Fitting a nanobody to CyaY

An arginine sits directly after two aspartates on a loop of CyaY, an iron-sulfur cluster assembly protein from Alteromonadales. Its long, positive side chain beside their short, negative ones gives a binder a mixed patch of charge to deal with. The rest of the site spreads over a neighboring loop, several strands and a helix.

The target sequence is: MALDHSQYHQLADAVLDHITATIDDADLDLDYEQAGNVLELECADDSQIIINKQEAMNQIWVATKFGGFHFSYEEGEWKDDRSGVELYGFLAEAITKQGGEVIRF

The binder is a nanobody that starts as: QLQLVESGGGLVQPGGSLRLSCEASGFTLSDYATYWYRQAPGKQRELVAFIFVLGSTNYADSVKGRFTISRDNAKNTVYLQMNSLRPEDTAIYYCAKDDTVGFSYAEYWGKGTPVTVSS

Folding the sequences together gives this model.
């Protein structure tokens, strides 16, 4: 079912806030910058993971060195519309492989 | 120079098992999201199984508990173990590597290996 504008941003912003708070609390060698709808994670090797709020689709889009993913909110979880993988487990694995940091969301 | 070569398909009776292989060359499989898809005649291609870069997996509901995806990094090969096969599993099975740049989905596909489950 489609989220309205306010519901989408509340849920999507909570995801971005949780990601940055988790990175801050874990004191990881993983920097981030957020500008508008985009959260950029910078790994120790200077590669990036880009997380983008895509309101037009009610999705969160993530680009990594290993593939790109489009997550939709379904039954309390964010799941990729192609693979069905859950966002936080996927992101933790991508950060570990790309940046070498172990993280749990 | 990229190649994905599927093998292991064939004819099998219901309840039987097959193990599909997909050997990659020209790139390292564990550096990409990797998929098994299948396509039955007259139907849309559908996801069967997914494996990510450190080995986490996901499956279509229709195959959960019967199919297992795995990867042998030393052989640069991904596998699909198919147990308790049903006639509905009849399809051409494709291995695919995520080839997405940025946010626009793209996959690199193997040629496929046919599987027939028939009584």
């Amino acid at each position: 079912m489609a989220l309205d504008h306010s519901q989408y941003h509340q849920l999507a912003d909570a995801v971005l806030d949780h990601i940055t708070a988790t990175i801050d609390d874990a004191d990881l060698d993983l920097d981030y910058e957020q500008a508008g709808n985009v959260l950029e994670l910078e790994c120790a090797d200077d590669s990036q993971i880009i997380i983008n709020k895509q309101e037009a689709m009610n999705q969160i889009w993530v680009a990594t060195k290993f593939g790109g993913f489009h997550f939709s909110y379904e039954e309390g979880e964010w799941k990729d519309d192609r693979s069905g993988v859950e966002l936080y487990g996927f992101l933790a694995e991508a950060i570990t492989k790309q940046g070498g940091e172990v993280i749990r969301f | 120079q990229l190649q994905l070569v599927e093998s292991g398909g064939g004819l099998v009776q219901p309840g039987g098992s097959l193990r599909l292989s997909c050997e990659a060359s020209g790139f390292t499989l564990s550096d990409y999201a990797t998929y098994w898809y299948r396509q039955a005649p007259g139907k849309q291609r559908e996801l069967v199984a997914f494996i990510f870069v450190l080995g986490s997996t996901n499956y279509a509901d229709s195959v959960k508990g019967r199919f297992t995806i795995s990867r042998d990094n030393a052989k640069n090969t991904v596998y699909l173990q198919m147990n308790s096969l049903r006639p509905e599993d009849t399809a051409i099975y494709y291995c695919a590597k995520d080839d997405t740049v940025g946010f626009s989905y793209a996959e690199y596909w193997g040629k496929g290996t046919p599987v027939t489950v028939s009584s």

All the structures and outcomes here come from computer predictions of the interface, and none is measured. Residues are numbered sequentially along each chain, without an antibody numbering scheme. Each variant is built from and compared with the working design, meaning the best one so far.

As a result of changing the binder's Tyr105 to Arg, predicted affinity toward the target is gained. This position lies in CDR3, the third binding loop, where tyrosine rests against the target's Gly68, Phe69, His70 and Arg82 and hydrogen bonds to Asp80 and Asp81. Arginine gives up the Phe69 contact but forms salt bridges with those aspartates. That attraction apparently outweighs the cost of bringing a positive charge near the target's Arg82, and Arg105 enters the working design.

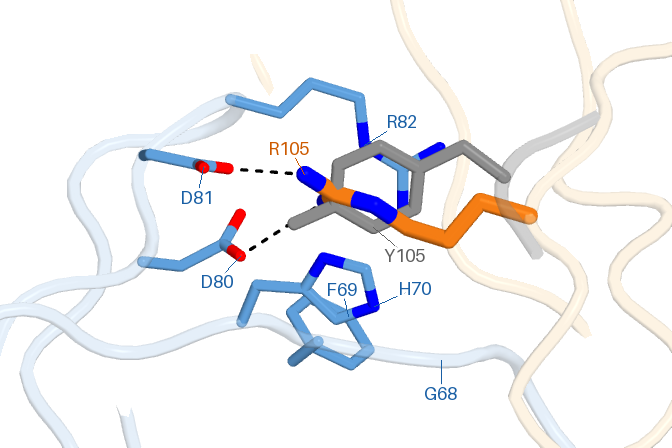
Tyr105 to Arg, with the old side chain in gray, the new one in orange, and the target's Gly68, Phe69, His70, Asp80, Asp81 and Arg82 in blue. Dashes in these pictures mark polar contacts in a single prediction; the discussion ignores those that don't recur across predictions.

Modelled binding strength for the Glu107 to Leu variant seems higher than for the working design. This CDR3 replacement trades a salt bridge with the target's Arg82 for packing against the same residue, while the binder's Tyr35 and Asp98 lose their polar links to it. Arginine has a hydrocarbon stem, and covering it may be worth more than a charge pair that competes with water. Leu107 is kept.

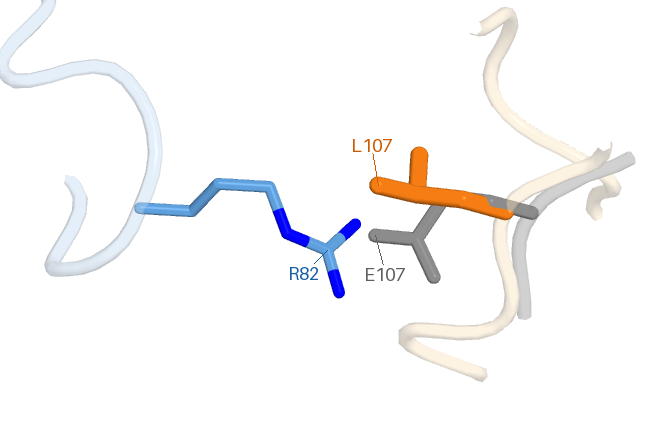
Glu107 to Leu beside the target's Arg82.

For the variant combining Leu54 to His with Arg105 to Lys, binding is predicted to deteriorate sharply. Leu54, in CDR2, lies along the target's helix at Glu93, Thr96 and Lys97, while Arg105 reaches the aspartates. The variant cannot be placed reliably, so its contacts are unknown. Histidine is more polar than leucine, and lysine lacks arginine's broad hydrogen-bonding tip, so either could be responsible. Neither is kept.

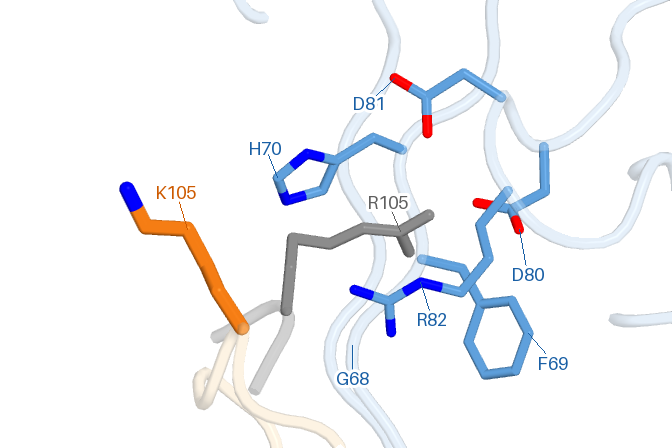
Arg105 to Lys, with the variant laid onto the earlier design's pose, near the target's His70, Asp80, Asp81 and Arg82.

With the replacement of Asn58 to Tyr, computed affinity is lost. This CDR2 asparagine hydrogen bonds to the backbone of the target's Ser83, whereas tyrosine leans on the target's Val85 instead. A short polar side chain seems the better match for this loop's backbone, and Asn58 stays.

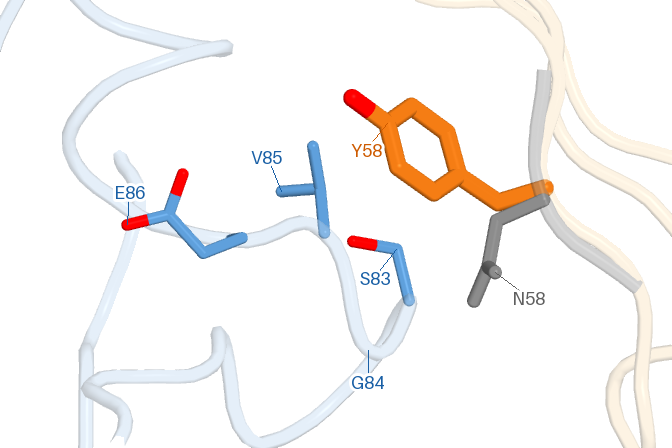
Asn58 to Tyr beside the target's Ser83, Gly84, Val85 and Glu86.

Predicted binding strength for the variant pairing Asp31 to Val with Phe52 to Met is far lower than for the working design. Asp31, in CDR1, forms a salt bridge with the target's Lys97. Phe52, in CDR2, nestles among the target's Phe66, Phe69, Phe90, Glu93 and Ala94. The variant yields no dependable structure of the complex, and the cost of the missing charge cannot be separated from that of the missing ring. Both replacements are dropped.

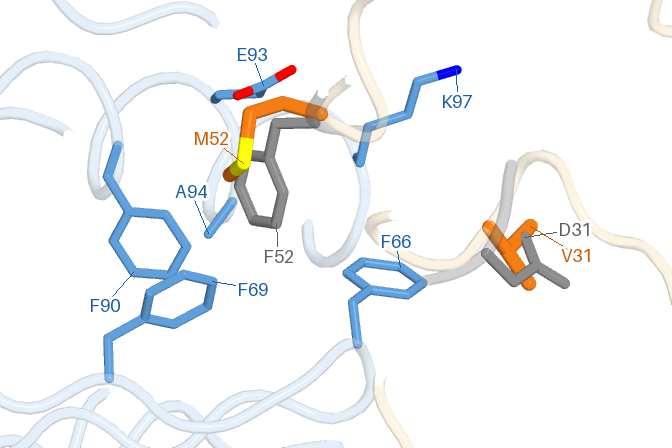
Phe52 to Met and Asp31 to Val, with the target's Phe66, Phe69, Phe90 and Lys97.

For the Ser56 to Thr variant, modelled binding persists about unchanged. Both side chains offer a hydroxyl from CDR2, and both hydrogen bond to the target's Glu93. The extra methyl group appears to matter little, and the working design retains serine.

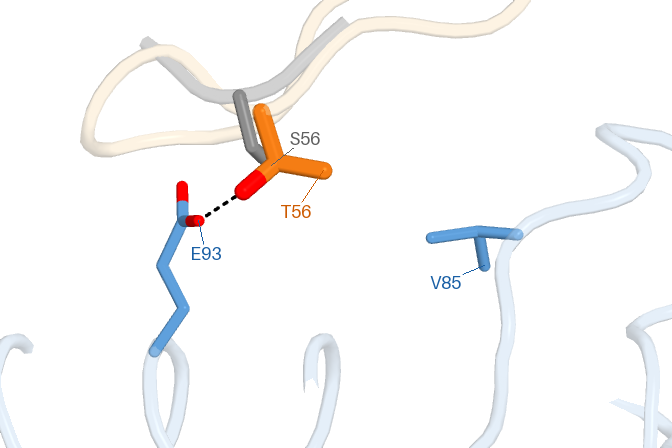
Ser56 to Thr near the target's Val85 and Glu93.

As a result of changing Asp98 to Leu, a great deal of predicted affinity is lost. This CDR3 aspartate touches the target's Gly67, and leucine reaches Phe69 as well. Elsewhere, though, the binder's Ala33 loses its backbone hydrogen bond with the target's Phe66, and the binder's Arg105 loses its bond to the target's Gly68 backbone. The greasier side chain may gain its local packing by nudging the surfaces out of register. Asp98 stays.

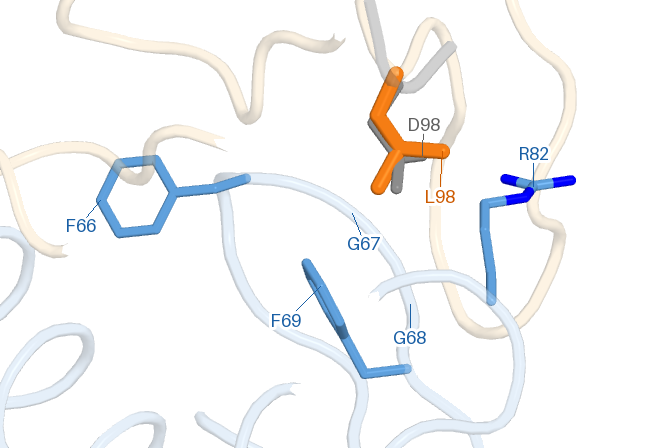
Asp98 to Leu beside the target's Phe66, Gly67, Gly68, Phe69 and Arg82.

Computed binding strength for the Phe52 to His variant seems far lower than for the working design. No trustworthy arrangement of the complex emerges, and this time the change at position 52 stands alone. Histidine is also a ring, but a smaller and more polar one, likely a poor partner for the target's oily cluster of Phe66, Phe69 and Phe90. The binder keeps Phe52.

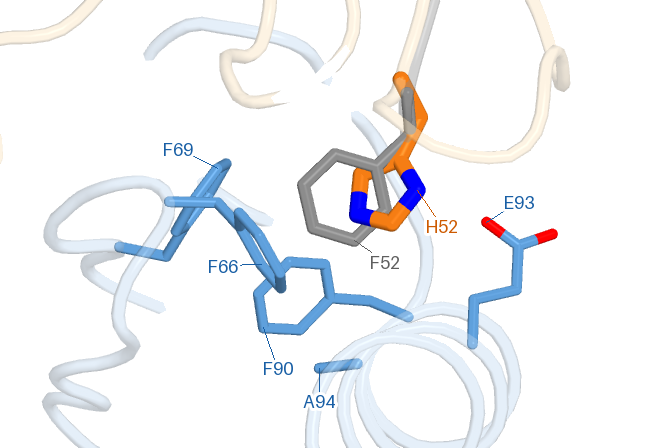
Phe52 to His among the target's Phe66, Phe69, Phe90, Glu93 and Ala94.

For the variant joining Val53 to Pro with Ser56 to Asn, binding is expected to deteriorate greatly. In CDR2, Val53 contacts the target's Phe66 and Lys97, and both its backbone and Ser56 hydrogen bond to the target's Glu93. Proline has no backbone amide hydrogen to donate and could also reshape the loop. That remains a guess, since the variant's placement is uncertain and asparagine may contribute. The pair is set aside.

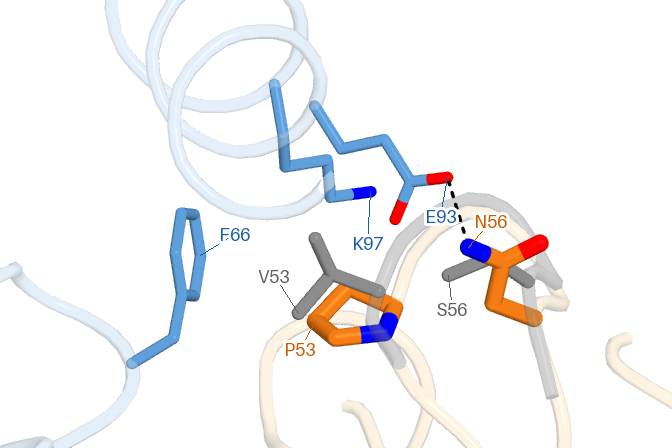
Val53 to Pro and Ser56 to Asn, with the target's Phe66, Glu93 and Lys97.

On changing Arg105 back to Tyr, now alongside Leu107, much of the predicted affinity is lost. Tyrosine regains contact with the target's Phe69 and hydrogen bonds to Asp80, and the binder's Asp98 recovers its salt bridge with the target's Arg82. These gains apparently cannot replace the salt bridges to the target's Asp80 and Asp81. Arg105 remains.

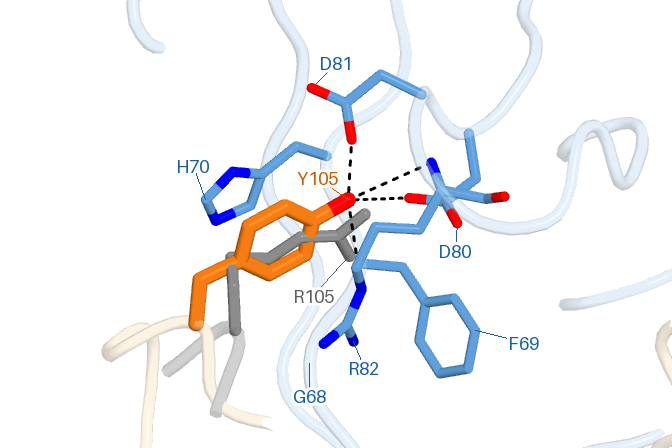
Arg105 to Tyr near the target's Phe69, His70, Asp80, Asp81 and Arg82.

Modelled binding strength for the variant with Val53 to Ile and Arg105 to Asp falls far below that of the working design. Aspartate puts a negative charge beside the target's Asp81, likely turning attraction into repulsion. Isoleucine still lies against the target's helix but lacks the backbone bond to Glu93, and the binder's Ala33 and Phe52 both lose their hold on the target's Phe66. With two regions disturbed, neither replacement takes sole blame, and neither is kept.

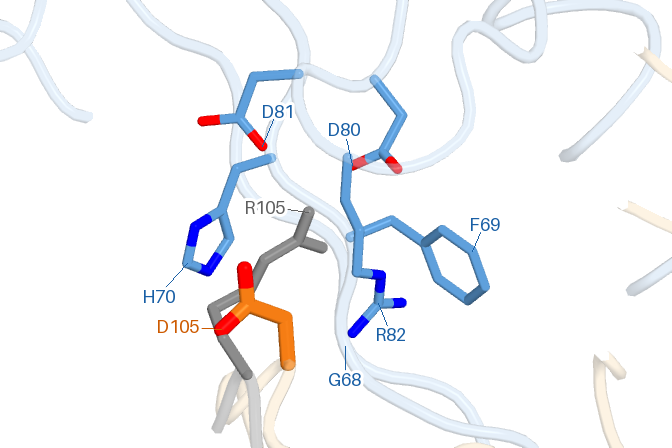
Arg105 to Asp near the target's His70, Asp80, Asp81 and Arg82.

For the variant combining Thr34 to Met with Thr100 to Ser, binding is predicted to improve. Position 34, in CDR1, makes no lasting target contact in either form, and position 100, in CDR3, touches the target's Gly67 in both, so their own contacts do not explain the result. Elsewhere the binder's Tyr32, Asn58 and Arg105 gain packing against the target's Phe66, Gly84 and Gly68 respectively, though Arg105 loses its hydrogen bond to Gly68. The loops may be settling differently. Both replacements join the working design, with the credit unassigned.

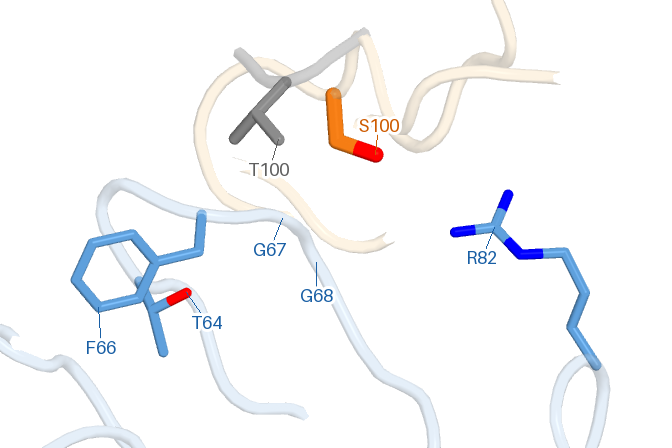
Thr100 to Ser beside the target's Thr64, Phe66, Gly67, Gly68 and Arg82.

As a result of changing Arg105 to Tyr in this updated design, computed affinity is lost. Tyrosine hydrogen bonds to the target's Asp80, Asp81 and His70 backbone, while the binder's Leu107 slips off the target's Arg82. Even a well-connected neutral side chain seems to suit the aspartates less than arginine, which stays.

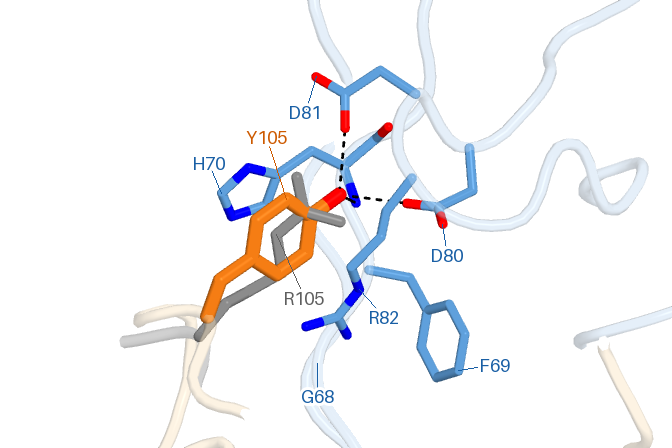
Arg105 to Tyr with the target's Gly68, Phe69, His70, Asp80, Asp81 and Arg82.

Predicted binding strength for the variant with Val53 to Phe and Arg105 to Leu seems much lower than for the working design. Leucine preserves the packing against the target's Gly68, His70 and Arg82 but cannot form salt bridges. Phenylalanine reaches the target's Ala94 and loses the backbone bond to Glu93. Its bulk may also displace its neighbors, since the binder's Ala33 and Phe52 lose their links to the target's Phe66, and the binder's Phe50 leaves the target's Phe69. Either replacement could matter, and both are discarded.

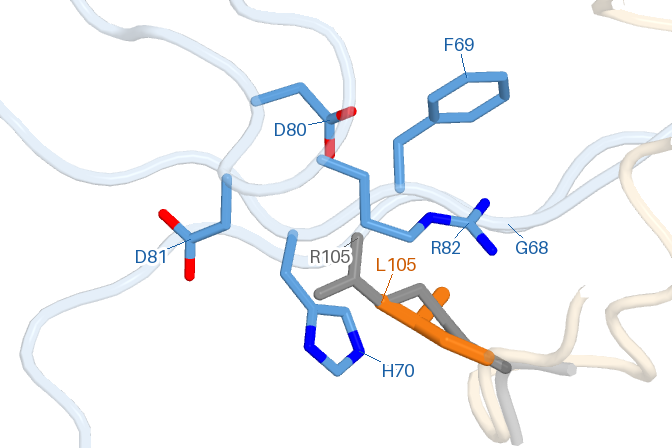
Arg105 to Leu near the target's Gly68, His70, Asp80, Asp81 and Arg82.

For the variant pairing Met34 to Thr with Phe103 to Gly, modelled binding deteriorates. Phe103 extends from CDR3 over the target's strands, covering Ile50, Asn52, Trp61, Val62 and Ala63, with a backbone bond to His70. Glycine holds none of these contacts, and the binder's Tyr32 and Ser100 also lose their packing. The missing ring is a plausible cause, but the reversal at position 34 may share in it. The working design is unchanged.

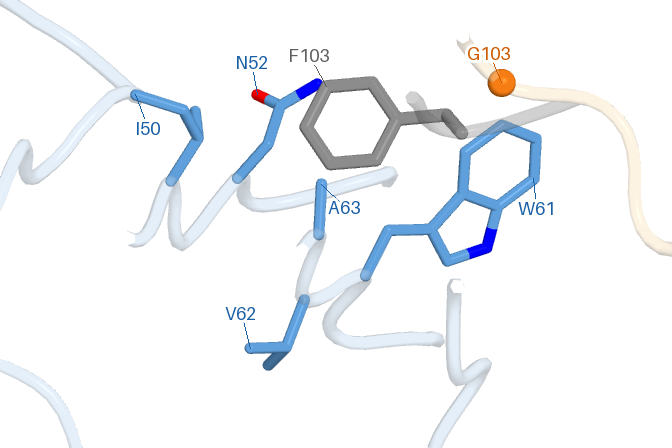
Phe103 to Gly over the target's Ile50, Asn52, Trp61, Val62 and Ala63.

With the replacement of the binder's Phe50 to Trp, predicted affinity is lost. Either CDR2 ring lies against the target's Phe69, Ser83 and Val85, so those contacts say little about why. The binder's Asn58 does lose touch with the target's Gly84, hinting that the larger ring crowds the area. Phe50 stays.

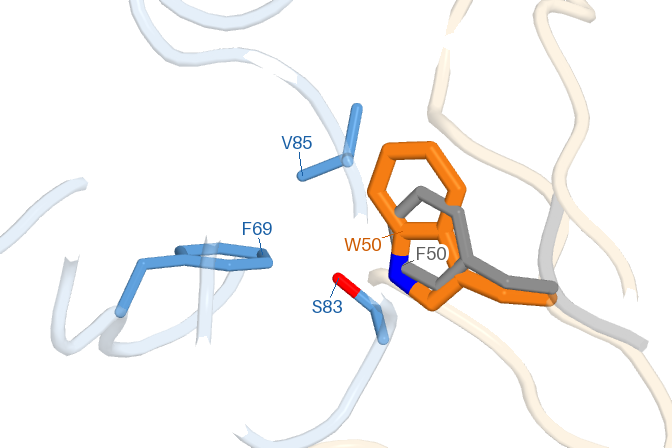
Phe50 to Trp beside the target's Phe69, Ser83 and Val85.

Computed binding strength for the Ala33 to Val variant is far lower than for the working design. This CDR1 alanine bonds backbone to backbone with the target's Phe66, which requires the chains to approach closely. Valine's branched side chain may not fit there, although the modelled complex is too uncertain to show a clash. Ala33 is retained.

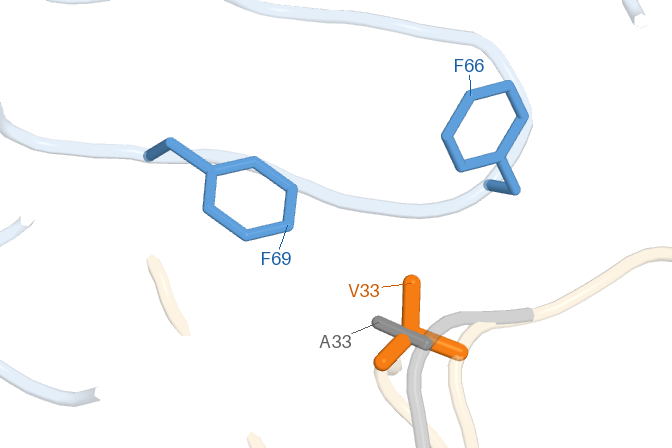
Ala33 to Val beside the target's Phe66 and Phe69.

For the variant with Ala33 to Ile and Leu107 to Gln, binding is expected to deteriorate severely. Isoleucine brings still more bulk to position 33, and glutamine puts a polar group where leucine rests on the target's Arg82. Again no reliable placement emerges. Crowding would agree with the valine result, but glutamine's share is unknown, and neither is kept.

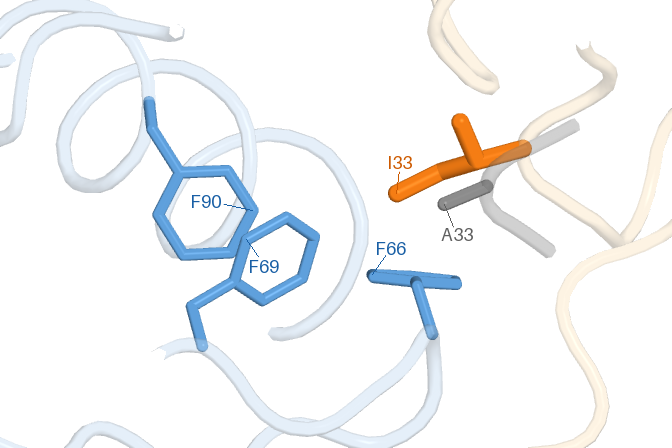
Ala33 to Ile near the target's Phe66, Phe69 and Phe90.

The best design overall carries Thr34 to Met, Thr100 to Ser, Tyr105 to Arg and Glu107 to Leu. It is predicted to bind far better than the start, and its interface is modelled with confidence.

Its sequence is: QLQLVESGGGLVQPGGSLRLSCEASGFTLSDYAMYWYRQAPGKQRELVAFIFVLGSTNYADSVKGRFTISRDNAKNTVYLQMNSLRPEDTAIYYCAKDDSVGFSRALYWGKGTPVTVSS

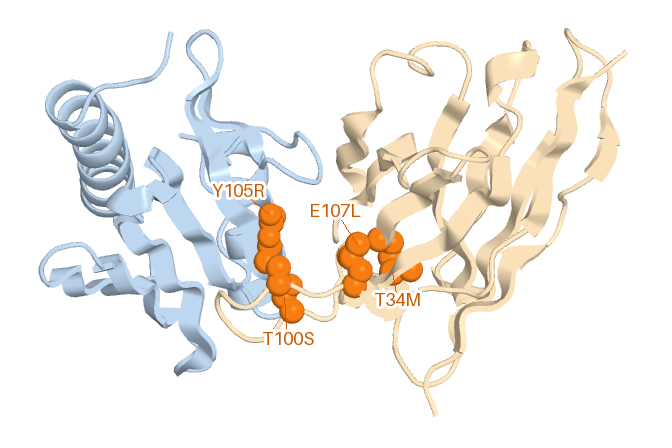
The whole final complex, with the target in pale blue, the binder in pale orange, and the side chains that differ from the start as orange spheres.

Against this target, the predictions favor arginine at binder position 105 to meet the target's Asp80 and Asp81, and leucine over glutamate at 107 to lie against the target's Arg82. They favor phenylalanine at binder position 52, within the target's aromatic cluster, and at 50 beside it. A ring at 103 probably helps by covering the target's strands. Small or polar binder residues complete the fit: alanine at 33, serine or threonine at 56, asparagine at 58 and aspartate at 98. The binder's Met34 and Ser100 are supported as a pair.

The predictions disfavor extra bulk at binder positions 33, 50 and 58, a polar ring at 52, and leucine at 98. They also argue for protecting the backbone hydrogen bonds from the binder's Ala33 to the target's Phe66 and from CDR2 to the target's Glu93, since variants that give them up fare much worse even when they add packing nearby.